The target was a YkgJ family cysteine cluster protein from Fervidicoccus fontis, possibly a single domain of it. Its site combined an exposed strand edge with neighbouring helices bearing hydrophobic and charged side chains.

Target sequence: MFKFNCLLCGAVCCTFKSEEESPLVFPWEKRRLERLNKSSMFEPYIIYKINNEEIGVLMYRWKIEGRCLFLNREGRCTIHNSKPLSCKMFPLIIGLDDFTLRVSADCEVVKNHINDLETSDPKSSFPAEYPHAMKVFELIIKYDREAKKKGWNREIFKKEYSAHRIIDIDNLIKI

Starting 70-residue minibinder: MRVYKFKVFPFYDEDGDLVIAFLPPEKQVDIPSGGEFLSLTDEELREFYEKVKKEAEKRGLNIFVYKLED

All structures and binding changes here were predicted by computation, not observed. Residues numbered above 70 belong to the target, and the rest to the binder.

The binder's first strand paired with the target's F99, L101 and V103, while its second and third strands lay against the stretch from S120 to I141. Each candidate was made from the current lead, initially this design, and compared with it.

## Candidate 1

V to I at position 3, L to V at 18 and L to M at 40 gave a predicted loss. I3 kept its backbone hydrogen bond but traded packing against V103 for A105, and M40 gained a backbone bond to K148. On the second strand, L18 had covered E138 and I141, whereas the shorter V18 only grazed I141, a plausible cost.

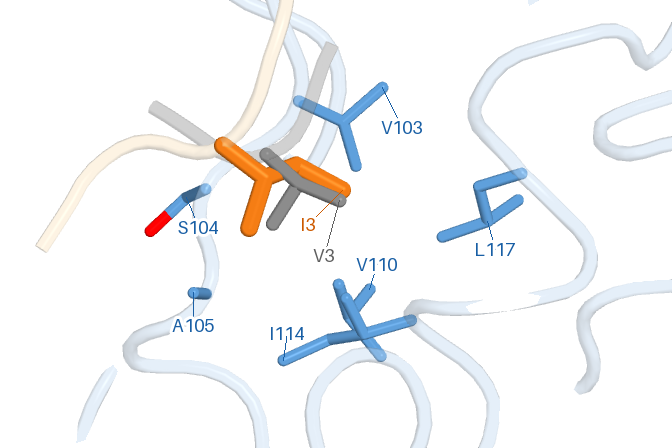
V to I at position 3 beside V103, A105 and I114, with the old side chain gray, the new orange and target residues blue. Each close-up shows one of several predicted models, with close polar atoms joined by dashes; the text follows the consensus of the predictions, so the two can differ.

## Candidate 2

With F to L at position 22 and G to Y at 34, the design was more likely to bind, by the model, and became the current lead. L22 kept L101 and exchanged Y130 and M134 for P122. In the first helix, glycine had made no lasting contact, but Y34 lay against F99 and hydrogen-bonded to D144. Tyrosine's ring and hydroxyl suit such a mixed surface, though either substitution could have contributed.

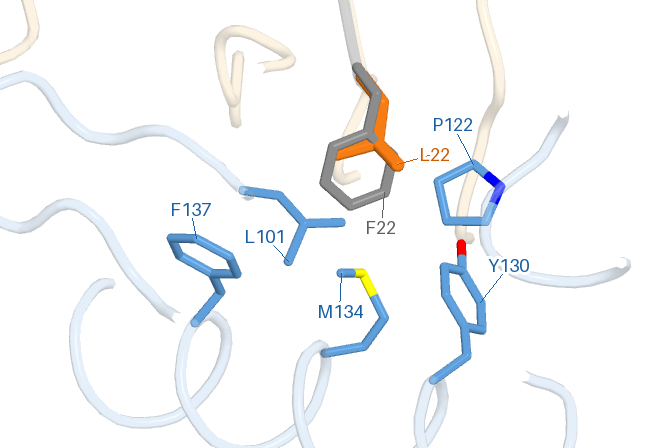
F to L at position 22, among L101, P122, Y130 and M134.

## Candidate 3

R to F at position 2 and I to L at 20 left predicted affinity about the same, and neither was kept. F2 gave the N-terminal loop a contact with R102. L20, still aliphatic and of the same size, kept F137 and shifted from I141 to M134.

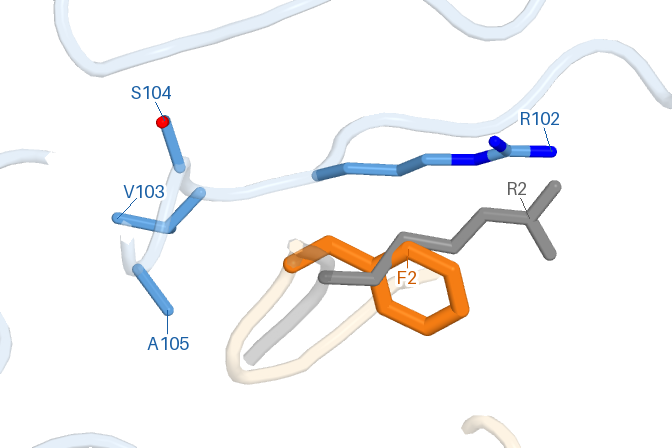
R to F at position 2, near R102 and V103.

## Candidate 4

K to N at position 7 and L to W at 22 were predicted to destabilize the complex severely. K7 had hydrogen-bonded to the backbone of D98, and L22 had nestled against L101 and P122. The candidate could not be placed reliably, so crowding by tryptophan remained only a guess.

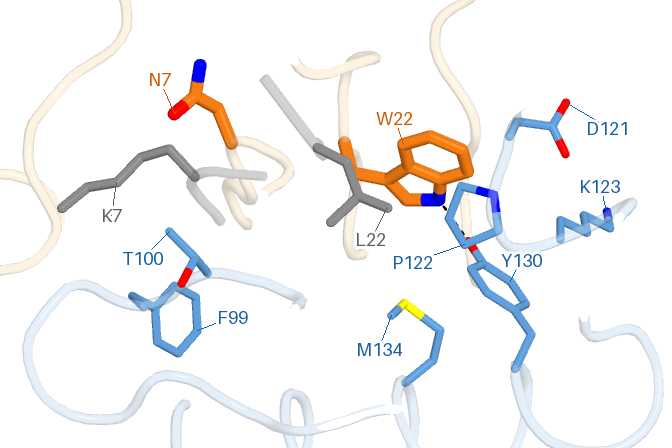
L to W at position 22 and K to N at 7, with F99, T100, P122 and Y130.

## Candidate 5

Changing M to L at position 1 and Y to H at 4 made no appreciable predicted difference, so the current lead stood. L1 formed a backbone bond with A105. In the first strand, H4 retained tyrosine's contacts with V103, L117 and E118 and added hydrogen bonds to their backbones, but lost P122.

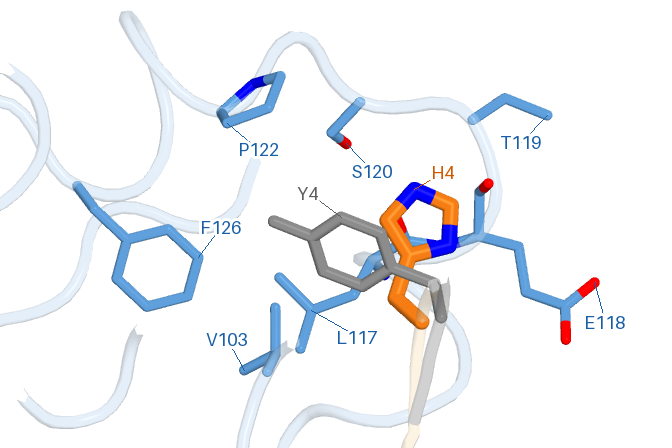
Y to H at position 4, beside V103, L117, E118 and P122.

## Candidate 6

Y to L at position 4 and L to K at 68 were expected to enhance affinity, and both were carried forward. L4 touched the same residues as H4 had and also paired with the V103 backbone; leucine may have better suited the greasy V103 and L117. In the C-terminal loop, K68 turned a packing contact with E138 into a salt bridge, albeit near the positive K135.

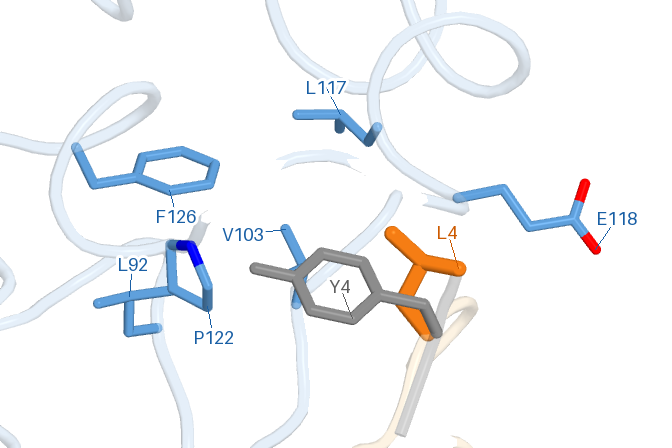
Y to L at position 4, with V103, L117 and E118.

## Candidate 7

A large predicted loss followed R to N at position 2, V to W at 8 and L to V at 22. N2 swapped contact with I93 for a backbone bond to A105. W8 reached more residues, including L101 and M134, but lost valine's backbone pairing with F99. V22 scarcely reached the target, and L18 and I20 both left I141. The bulky ring may have displaced the sheet.

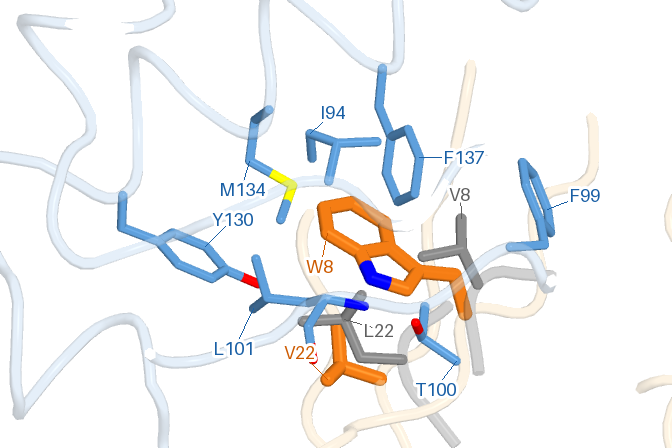
V to W at position 8 and L to V at 22, with F99, L101, M134 and F137.

## Candidate 8

L to F at position 22 and F to I at 64 made the design far less likely to bind, by the model. F22 kept L101 and M134 but lost P122, while I64, on the third strand, lost S120. Both substitutions thinned coverage around the target's S120 to P122 segment, although such modest changes did not fully explain the drop.

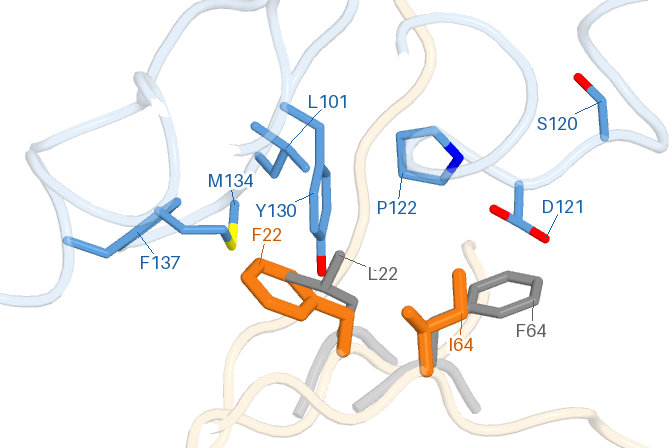
L to F at position 22 and F to I at 64, around L101, S120, D121 and P122.

## Candidate 9

Y to I at position 12, Y to R at 34 and L to V at 38 were expected to reduce affinity. I12 still met R145, and V38 added K148 to its contact with D144. Y34 had engaged F99, D144 and R154, whereas R34 held nothing consistently, making it the likeliest cause.

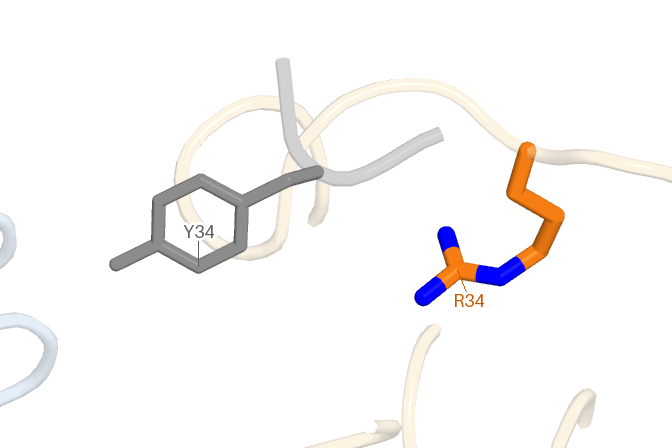
Y to R at position 34, with the old binder laid onto the new pose and no target residue close enough to draw.

## Candidate 10

F to Y at position 37 and Y to V at 66 were predicted to destabilize the complex. F37, in the first helix, had rested on I141, but Y37 disengaged, perhaps because a hydroxyl suited that nonpolar spot poorly. The short V66 kept M134 but no longer reached Y130.

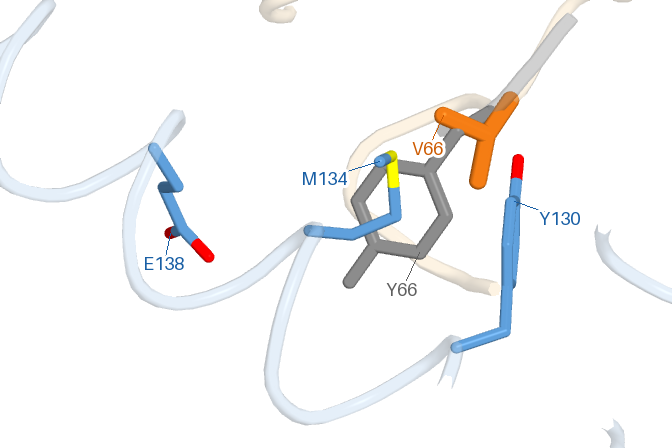
Y to V at position 66, near Y130 and M134.

## Candidate 11

The model rated P to V at position 10 with I to V at 20 as less likely to bind. V10 preserved proline's contacts with F99 and I141. V20, however, gave up F137 and I141 for M134, and L18 also lost I141, suggesting a looser fit between the second strand and the target helix.

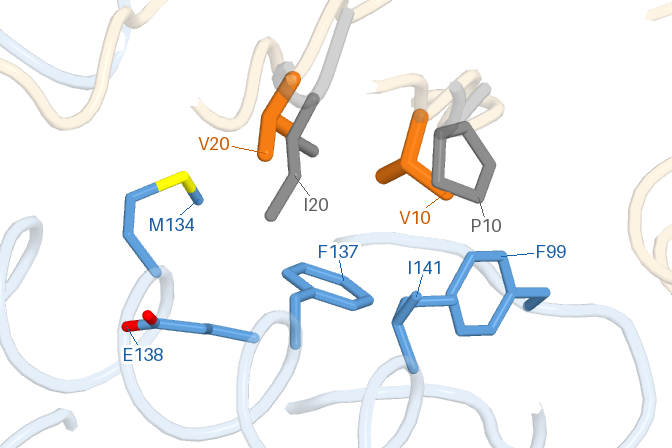
I to V at position 20 and P to V at 10, with F99, M134, F137 and I141.

## Candidate 12

Y to Q at position 12 and I to F at 20 were expected to reduce affinity sharply. Q12 lost the contact with R145, whose side chain can lie along an aromatic ring. F20 added E138 to F137 and I141, but L18 came off I141, possibly pushed away by its larger neighbour.

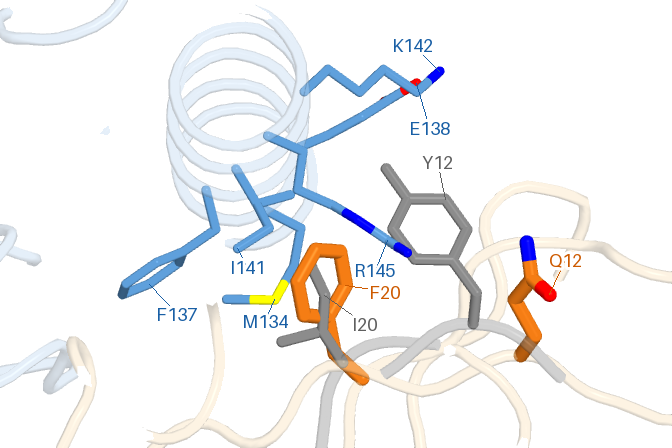
I to F at position 20 and Y to Q at 12, with F137, E138, I141 and R145.

## Candidate 13

P to R at position 24, K to M at 68 and E to S at 69 produced a predicted gain and a new current lead. Among these loop residues, R24 merely brushed E118, and position 69 stayed without steady contact. M68 gave up the salt bridge but lay across M134 and E138 and removed the positive charge near K135. That trade may have helped, though it was not tested alone.

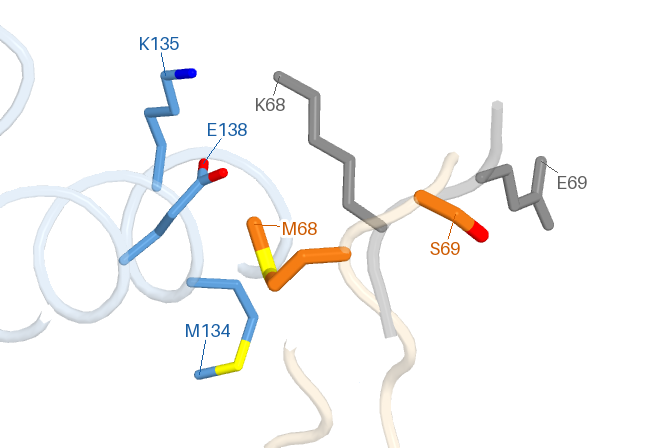
K to M at position 68 and E to S at 69, near M134, K135 and E138.

## Candidate 14

K to E at position 5 and L to V at 38 came out as a predicted loss. K5 had formed a salt bridge with D98 while sitting near R102; E5 bridged to R102 instead and faced a like charge in D98. V38 held K148 but lost D144 and R145. Either the reversed charge or the shorter helix side chain could have been responsible.

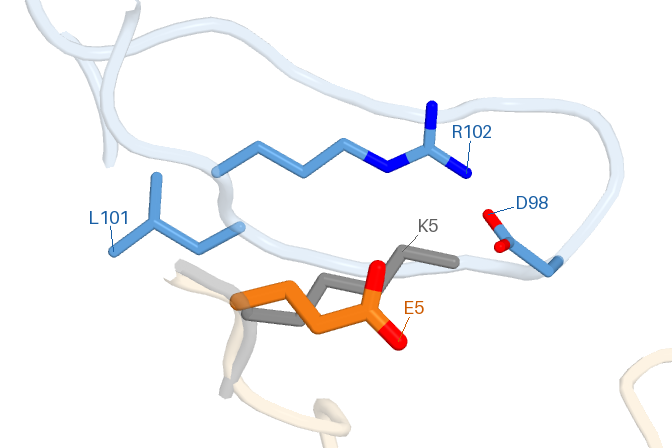
K to E at position 5, with D98 and R102.

## Candidate 15

F to Y at position 6 and P to L at 10, both in the first strand, were predicted to destabilize the complex greatly. Both kept their contacts, with Y6 adding packing against L101 and L10 adding F137, while L18 again lost I141. The contacts explained little, though burying a hydroxyl or crowding the sheet could have been costly.

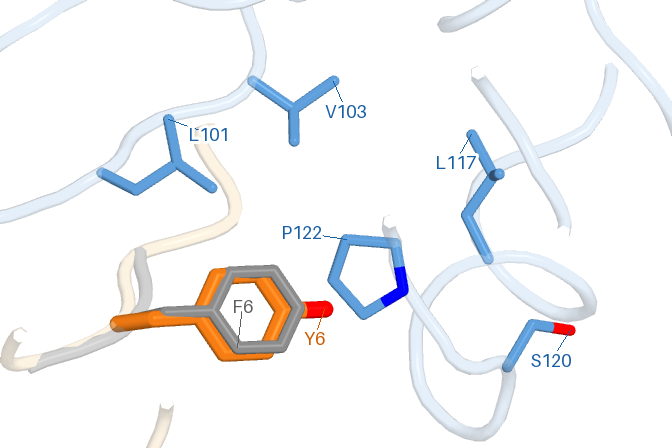
F to Y at position 6, among L101, V103 and P122.

## Candidate 16

Y to R at position 34 and Y to F at 66 were expected to reduce affinity. F66 retained K123, Y130 and M134. This time R34 formed a salt bridge with D144, but it lost F99 and sat near the positive R154. Both arginine candidates thus suggested that the ring on F99 mattered.

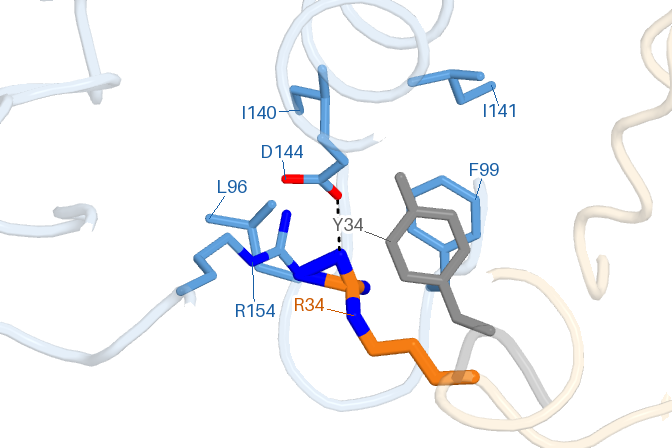
Y to R at position 34, with F99, D144 and R154.

## The resulting design

Candidate 13 was best overall, with a confidently modelled interface and a large predicted gain over the start. It carried L4, L22, R24, Y34, M68 and S69.

Final sequence: MRVLKFKVFPFYDEDGDLVIALLRPEKQVDIPSYGEFLSLTDEELREFYEKVKKEAEKRGLNIFVYKMSD

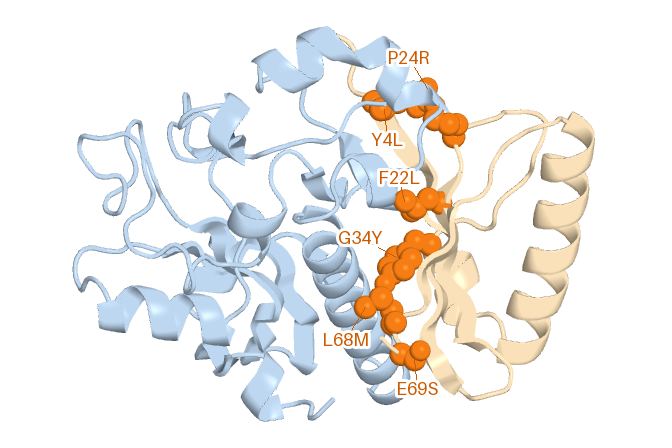
The final complex, with the target pale blue, the binder pale orange and side chains that differ from the start as orange spheres.

## What the target wanted

Because substitutions came in groups, each preference is an inference. The predictions favored a first strand whose L4, F6 and V8 paired with the backbones of V103, L101 and F99, with K5 beside D98 and P10 against F99 and I141. They favored medium aliphatic side chains on the second strand: leucine at 18 and 22, and isoleucine or leucine at 20. Around these sat aromatic rings, with Y34 on F99 and D144, F37 on I141, Y12 on R145, F64 on P122 and Y66 on Y130. L38 and M68 extended the packing, and D42 formed a salt bridge with R145.

The predictions disfavored candidates with larger side chains at 8, 10, 20 or 22, valine at 18, 20, 22, 38 or 66, an added hydroxyl at 6 or 37, or arginine at 34. Extra contacts or a new salt bridge did not ensure a predicted gain, and every candidate that loosened L18 from I141 was a predicted loss.